User: The target is a bacterial condensation domain-containing protein, possibly just one domain of it: MAAVPSLTVLVYTKDNQPVAHCLEMDFMTTGCSRDRVVADLFETIRDEVQRAVAKNALGRLYRPAPEQYWQRLAEADPLGGNQIPLPPAPAAALHAGEIDVKQFACAD

The starting binder is a nanobody of 116 residues: QLQLVESGGGLVQAGGSMRLSCAASGSISNYPMGWHRQAPGKQRELVAAIGIVTTNYDDSVKGRFTISRDNTKNTVYLQMNSLKVEDTAVYYCARSDNIFLTGVYWGQGTQVTVSS

Predicted structure:
């Protein structure tokens, strides 16, 4: 299958709240539970990709997080893969119905 | 303008190894990079991709090919081991500003020919 790189989602705790952090785009969400912050992050990514495709501005989304977060991946536990479904227009534009995600969790 | 120049291609026997290089005229740090190939009579296909840390490979080359980068030299590599006749193709380096490798800057390509 196609060799397009997946997005990296790091899950950790900051100020006693869970955070989900997409490291390629430097998007993050926080909230009351891990599942909720991940779901909110996926929705944010989907909406921003849809907007970026519509405006021919996908390059604006590739804004990597600071190096310290990428270094934390070396100590993080893999949580497995997941997918972010894409609406029809971005799916057609990208020739992909979904964006692959690899999730990781830092030890608390 | 960004220029990408591939090198290292040529003729190799099946079972052999070859390393391709892609020299960039500008920075490749924090940009997704990829190797694509186009075999005779086929569409150009993505073979290997590297983001900042993560890599991915087409199933047909997984375990045999390794993509890597040296950001200090603005160079991307493709190490190809256990080459097969079906790996014969023109190999293209690409840099993109997005993870989907759309809107890429292409190199001119380097021919890899694997003989039986």
């Amino acid at each position: 299958m196609a060799a397009v790189p997946s997005l990296t989602v790091l899950v950790y705790t900051k100020d006693n709240q869970p955070v989900a952090h997409c490291l390629e785009m430097d998007f993050m969400t926080t909230g009351c539970s891990r599942d909720r912050v991940v779901a909110d992050l996926f929705e944010t990514i989907r909406d921003e990709v849809q907007r970026a495709v519509a405006k021919n501005a996908l390059g604006r989304l590739y804004r990597p997080a600071p190096e310290q977060y990428w270094q934390r991946l070396a100590e993080a536990d893999p949580l497995g893969g997941n997918q972010i479904p894409l609406p029809p227009a971005p799916a057609a534009a990208l020739h992909a119905g979904e964006i692959d995600v690899k999730q990781f969790a830092c030890a608390d | 303008q960004l220029q990408l120049v591939e090198s290292g291609g040529g003729l190799v026997q099946a079972g052999g190894s070859m390393r391709l290089s892609c020299a960039a005229s500008g920075s490749i740090s924090n940009y997704p990079m990829g190797w694509h190939r186009q075999a005779p009579g086929k569409q150009r296909e993505l073979v290997a991709a590297i983001g900042i840390v993560t890599t991915n490979y087409d199933d047909s080359v997984k375990g045999r090919f390794t993509i890597s980068r040296d950001n200090t030299k603005n160079t991307v590599y493709l190490q190809m081991n256990s080459l097969k006749v079906e790996d014969t193709a023109v190999y293209y380096c690409a840099r993109s500003d997005n993870i989907f490798l759309t809107g890429v800057y292409w190199g001119q390509g380097t021919q890899v020919t694997v003989s039986s």

What is the site like?

Expert: It includes the target's N-terminal loop from M1 to S6, the strand residue T8, and the loop residues E24, M25, Y62 and P64. Helices contribute L58, G59, L61, W70, L73 and L94, so much of the site is nonpolar. All structures and binding effects here are computed, not measured. Numbering runs sequentially along each chain, without an antibody scheme.

User: What does N30G do in the binder's CDR1?

Expert: It ranks worse than the start. Glycine removes a polar amide and frees the backbone, but neither design has a reliable pose on the target, so no contact explains the drop.

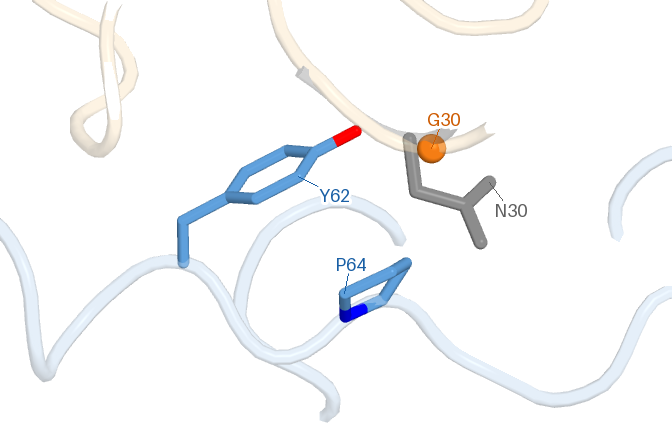
N30G is shown near target Y62 and P64, with the old side chain in gray, the new in orange and target residues in blue. Throughout, dashed lines are the polar contacts of just the one model drawn; the text goes by what most predictions agree on, which may be fewer bonds.

User: And I52L, in CDR2?

Expert: Computed binding goes down relative to the start. Leucine keeps the size and hydrophobicity of isoleucine while branching farther from the backbone. Shape may matter here, though the docking is uncertain.

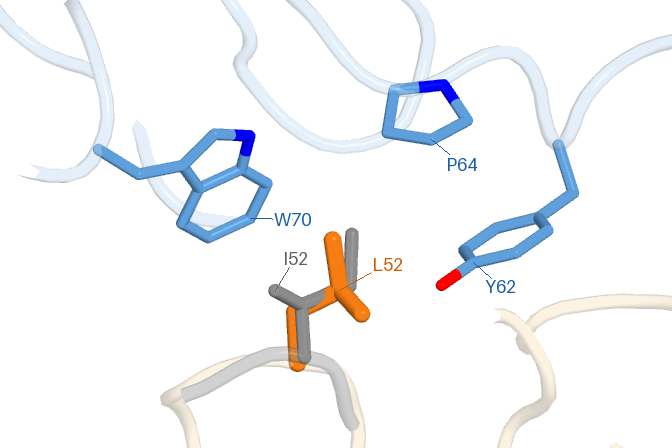
I52L is shown with target Y62, P64 and W70.

User: What about Y31G+I52L+D97G, one swap in each CDR?

Expert: This mutant scores below the start. Besides the leucine swap, it trades an aromatic ring and a negative charge for glycines. That may loosen the loops, but there is no dependable pose, and the effects cannot be separated.

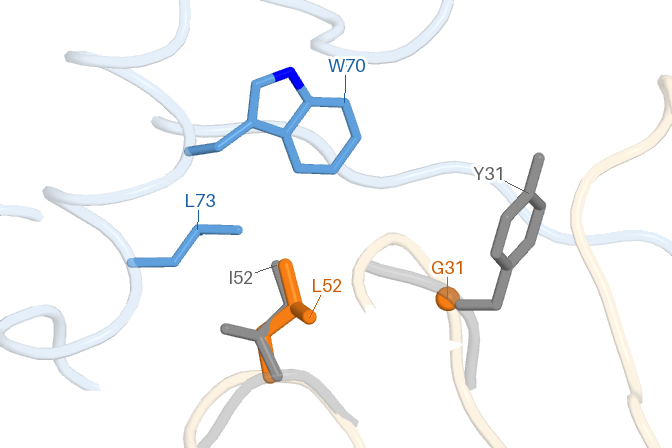
I52L and Y31G appear with target W70 and L73, the old binder laid onto the new pose.

User: How does V53P+Y57D+D58E fare?

Expert: These CDR2 swaps are together predicted to be deleterious. Proline restricts the backbone, aspartate replaces a ring with a charge, and glutamate lengthens an acidic side chain. What they touch is unresolved.

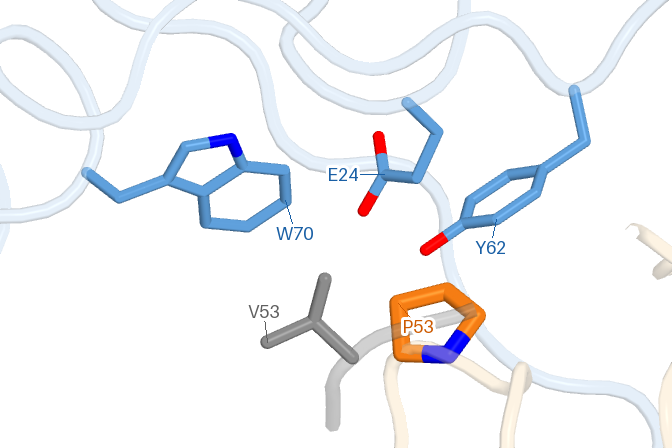
V53P appears with target E24, Y62 and W70, the old binder overlaid on the new pose.

User: What happens with P32W+F100V?

Expert: It ranks below the start. CDR1 exchanges a rigid proline for a bulky tryptophan, while CDR3 loses an aromatic ring. With no trustworthy placement, neither swap can be singled out.

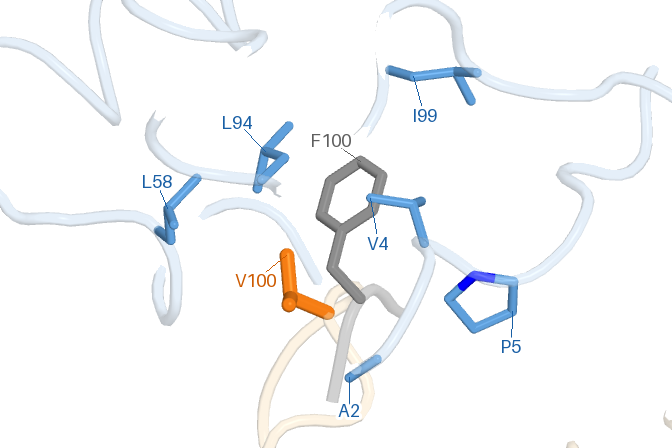
F100V is shown with target A2, V4, P5, L58, L94 and I99.

User: And V53W+N56S?

Expert: The pair is expected to hurt. It enlarges a hydrophobic side chain in CDR2 and shortens a polar one, and the binder's position remains unsettled.

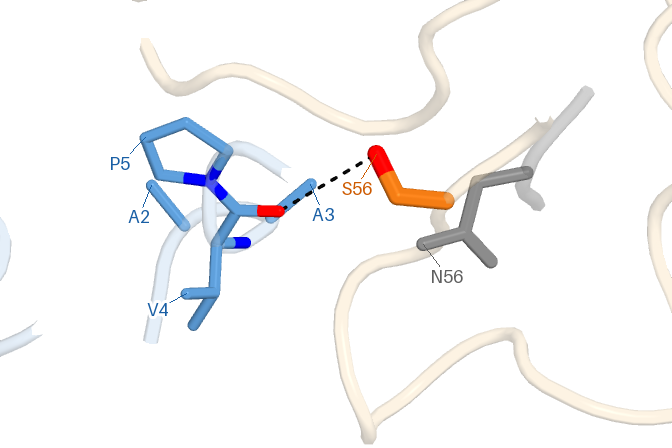
N56S is shown beside target A2, A3, V4 and P5.

User: What does D58F do alone?

Expert: Computed binding falls below that of the start. An acidic residue at the end of CDR2 becomes aromatic, which could be costly if it stays exposed to water, but no reliable contacts support an explanation.

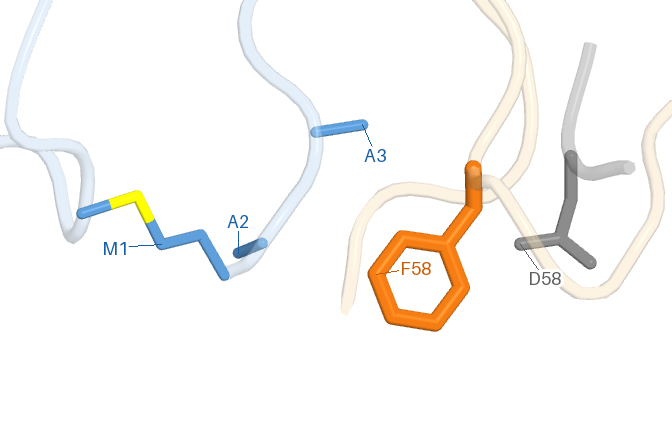
D58F is shown with target M1, A2 and A3.

User: How about N56R?

Expert: It also ranks worse. A long, positively charged side chain replaces a compact amide in CDR2. Either size or charge could be responsible, and the pose is too uncertain to tell.

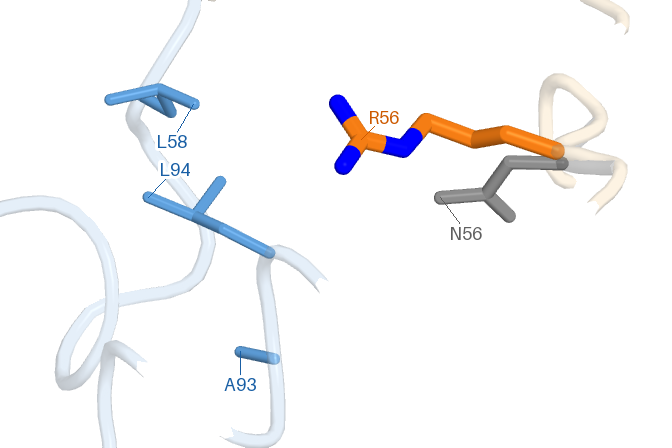
N56R appears with target L58, A93 and L94, the old binder laid onto the new pose.

User: And G51K?

Expert: It is predicted to be about neutral, so the start remains the current lead. CDR2 gains length and charge, but since neither design docks convincingly, this says little about the room available at an interface.

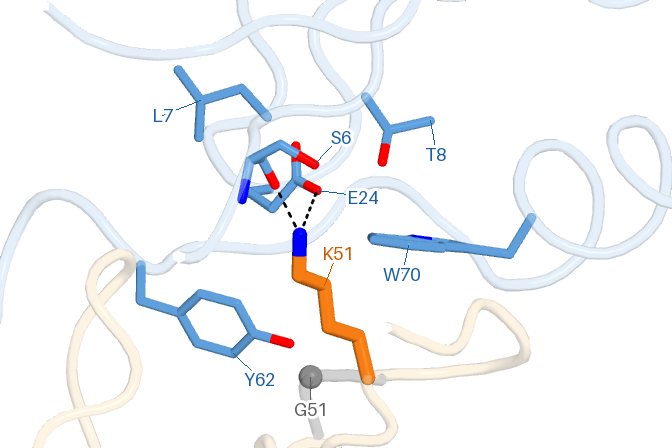
G51K is shown with target S6, L7, T8, E24, Y62 and W70.

User: What about V53T?

Expert: That mutant scores below the current lead. Threonine resembles valine in shape but has a hydroxyl in place of a methyl. This CDR2 position may prefer a nonpolar group, although no dependable contacts confirm it.

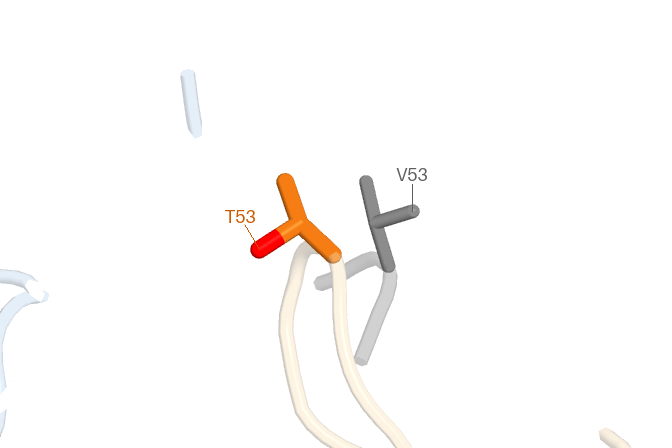
V53T is shown with the old binder laid onto the new pose and no target residue close enough to draw.

User: What comes of N30R+N56A+L101F?

Expert: Computed binding goes up sharply, and this mutant becomes the current lead, with all three swaps carried forward. Where the start has no settled pose, there is now a defined interface. In CDR1, R30 forms a salt bridge with target E67 and a hydrogen bond to the backbone of target A65. In CDR2, A56 rests against target A3, V4 and P5, a nonpolar stretch that plausibly suits a methyl better than an amide. F101, in CDR3, makes no consistent contact with the target, though it could influence its own loop. The swaps arrive together, so none earns the credit alone.

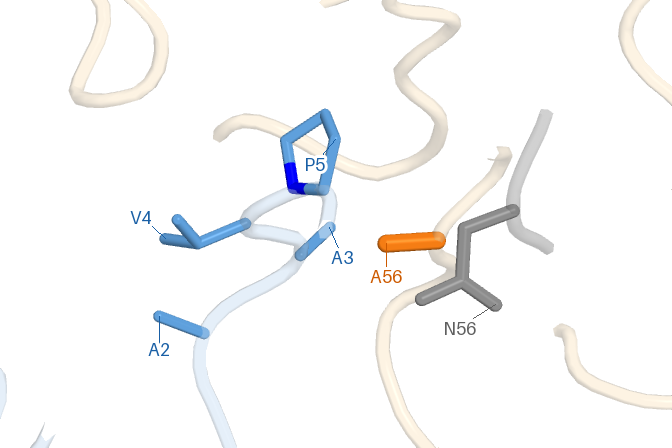
N56A is shown with target A2, A3, V4 and P5.

User: On that background, what does R30G do?

Expert: It ranks better and takes over as the current lead. The salt bridge to target E67 and the hydrogen bond to A65 disappear, and the backbone of G30 instead forms a hydrogen bond with target Y62.

CDR3 contacts shift too. Binder N98 moves from target L58 to G59, and binder I99 loses target L7. Binder F100 gains target M25 while leaving the target's own I99. Glycine may let the loops settle more favorably, and the salt bridge is evidently dispensable. Since N30G is predicted to hurt the start, the value of glycine seems to depend on what it replaces and on the surrounding sequence.

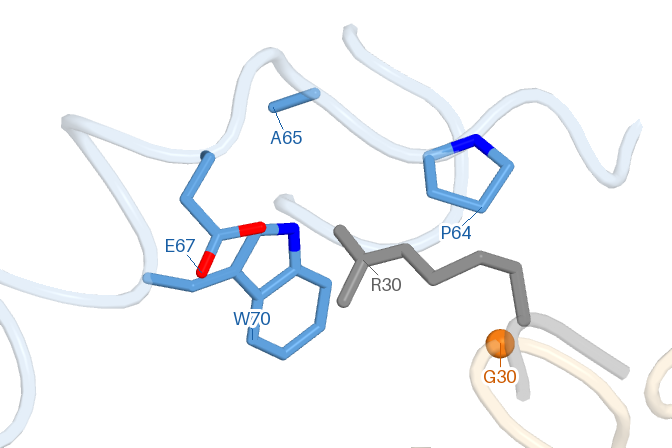
R30G is shown with target P64, A65, E67 and W70.

User: How does P32I+G51I+T55Y compare?

Expert: It scores far below the current lead and loses its defined pose. In the lead, P32 of CDR1 lies against target Y62, while in CDR2, G51 grazes target P5 and T55 grazes P5 and S6. Proline rings often pair well with aromatic faces. Losing that pairing could explain the drop, as could crowding the target's N-terminal loop with larger side chains.

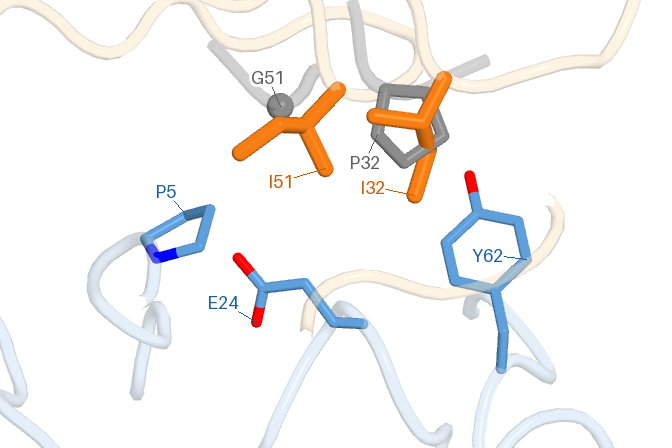
G51I and P32I are shown with target P5, E24 and Y62.

User: And P32V+G51F?

Expert: This is predicted to be strongly deleterious, and the binder can no longer be placed reliably. It again replaces the proline against target Y62 and the glycine near target P5. Binder T55 is intact, so changing the other two positions is enough for a large drop, though their shares are unknown.

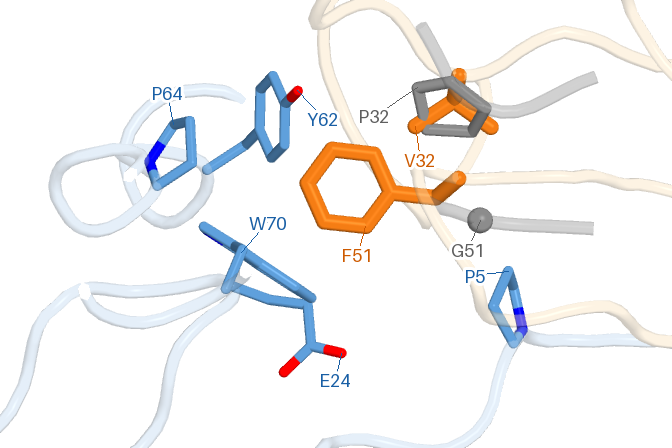
G51F and P32V are shown with target P5, E24, Y62, P64 and W70.

User: What does I52L do in the current lead?

Expert: Computed binding goes down steeply. Binder I52 sits against target P64 and W70, and L52 touches the same residues, so the contacts do not explain the loss. The swap is also unfavorable in the start, which suggests that isoleucine's branching near the backbone suits the local fit or the shape of CDR2.

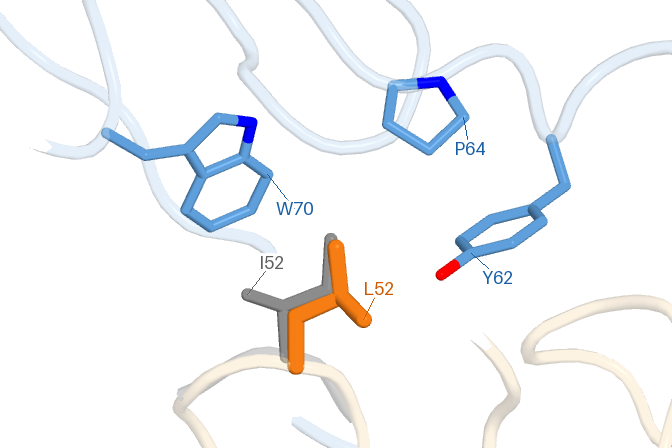
I52L appears beside target Y62, P64 and W70.

User: What about I52Y+T54Y?

Expert: It ranks far worse than the current lead, with no dependable pose. Before the swaps, I52 meets target P64 and W70, while T54 lies against target S6 and hydrogen-bonds to its backbone. Tyrosine also has a hydroxyl, but holds it much farther out, so it probably cannot make the same bond. Two large rings may also overfill this part of the interface.

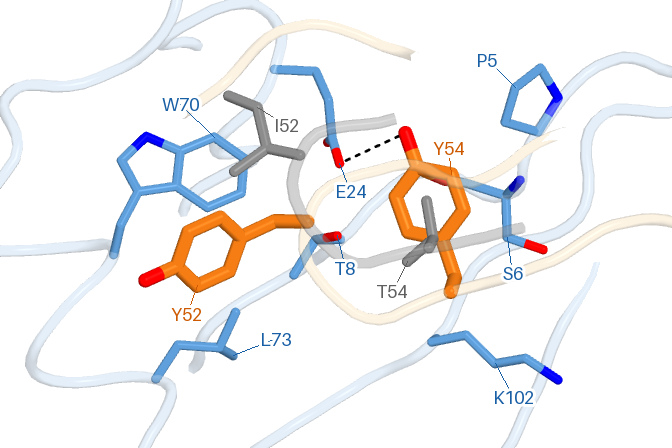
T54Y and I52Y are shown with target residues including P5, S6, T8, W70 and L73.

User: And I52L+F100A?

Expert: The pair is expected to hurt badly, and the docking becomes uncertain. In the current lead, F100 of CDR3 nestles among target V4, M25, L58, L61 and L94, a hydrophobic patch that alanine is probably too small to cover. However, I52L, next to target P64 and W70, already causes a large drop alone, so the cost of F100A is not isolated.

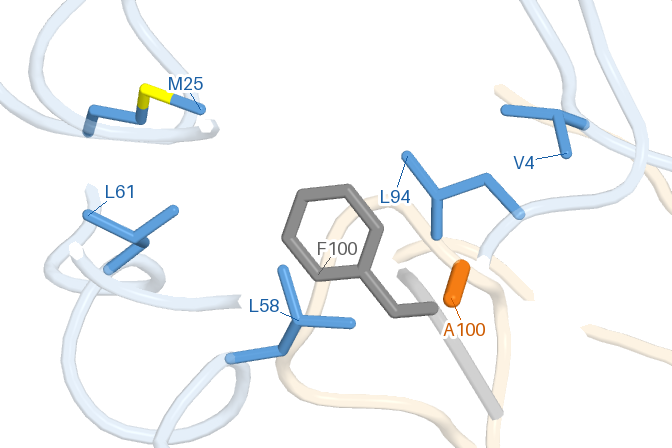
F100A is shown with target V4, M25, L58, L61 and L94.

User: How does A56G+N98D fare?

Expert: It scores far above the current lead and replaces it, so both swaps are kept. The swapped positions keep their partners: G56, like A56, only brushes target A3, V4 and P5, and D98 in CDR3, like N98, sits against target G59 and Y62.

The differences lie elsewhere. Binder T55 gains a backbone-to-backbone hydrogen bond with target S6, framework L46 reaches target V4, and binder I99 meets target P5, while F100 lets go of target V4. Removing a methyl may allow the target's N-terminal loop to lie closer along CDR2, or aspartate may adjust CDR3, although its charge finds no salt bridge on the target. Neither swap is seen alone.

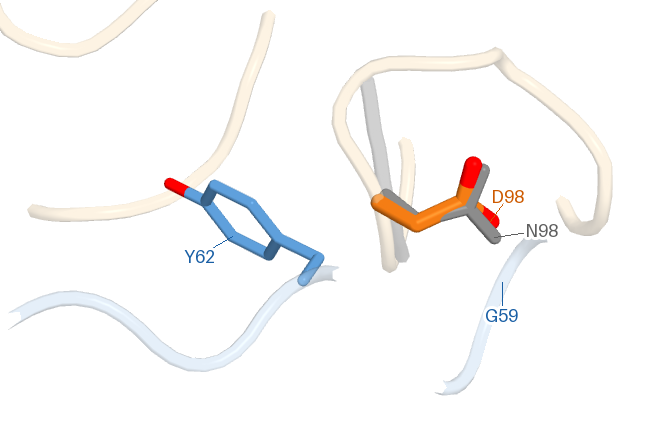
N98D is shown with target G59 and Y62.

User: What does T54S+G56F do?

Expert: Computed binding drops far below that of the current lead, and the pose is no longer reliable. Serine keeps the hydroxyl of T54, the residue bonded to the backbone of target S6, but lacks the methyl that may help orient it. Phenylalanine adds a large ring where G56 skims target A3, V4 and P5. Crowding there is plausible, though either swap could contribute.

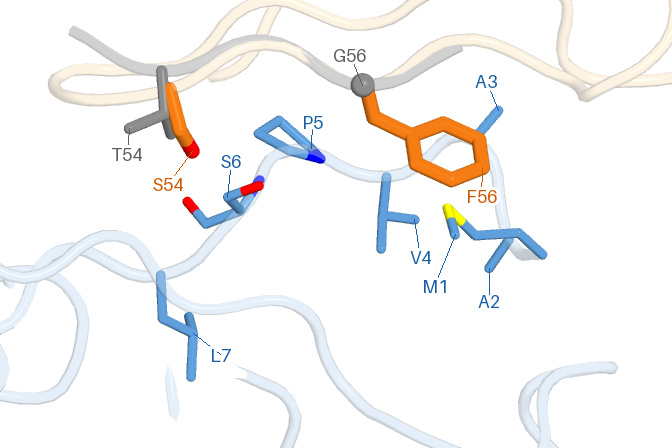
T54S and G56F appear with target M1 through L7, the mutant laid onto the earlier design's pose.

User: Which design ranks best overall?

Expert: The one carrying N30G+N56G+N98D+L101F relative to the start. It ranks far better than the start and has a confidently predicted interface.

Its sequence is: QLQLVESGGGLVQAGGSMRLSCAASGSISGYPMGWHRQAPGKQRELVAAIGIVTTGYDDSVKGRFTISRDNTKNTVYLQMNSLKVEDTAVYYCARSDDIFFTGVYWGQGTQVTVSS

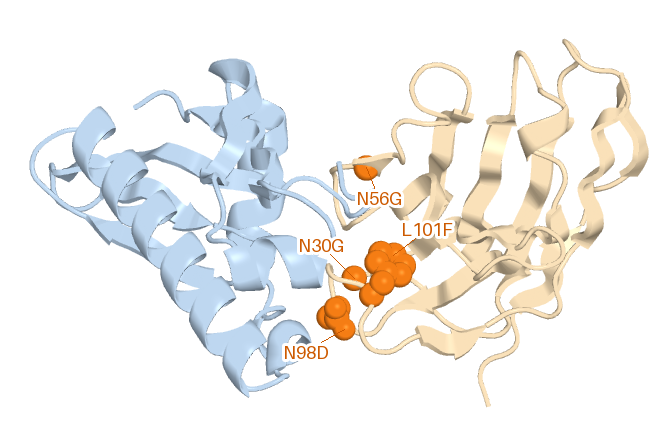
The whole final complex is shown with the target in pale blue, the binder in pale orange and the side chains that differ from the start as orange spheres.

User: So what does this target want from a binder?

Expert: The predictions favor well-fitted hydrophobic side chains, with hydrogen bonds that involve the backbone. In CDR2, binder I52 covers target P64 and W70, and V53 meets W70 and L73, with isoleucine clearly preferred over leucine at 52. In CDR3, the aromatic F100 lies against target M25, L58 and L94. Target Y62 is surrounded by binder P32, D98 and I99 and bonds to the backbone of G30.

Along the target's N-terminal loop, the predictions favor small residues that allow a close approach. Binder T54 and T55 hydrogen-bond to the backbone of target S6, L46 touches target A3 and V4, and A49 touches target P5, with glycines nearby at binder positions 51 and 56.

They disfavor a polar threonine at 53, at least in the start, and mutants that add bulk at 51, 54, 55 or 56 in the docked binder, replace P32 or shrink F100. Most of those warnings come from combined swaps, so they apply more firmly to the combinations than to any single residue.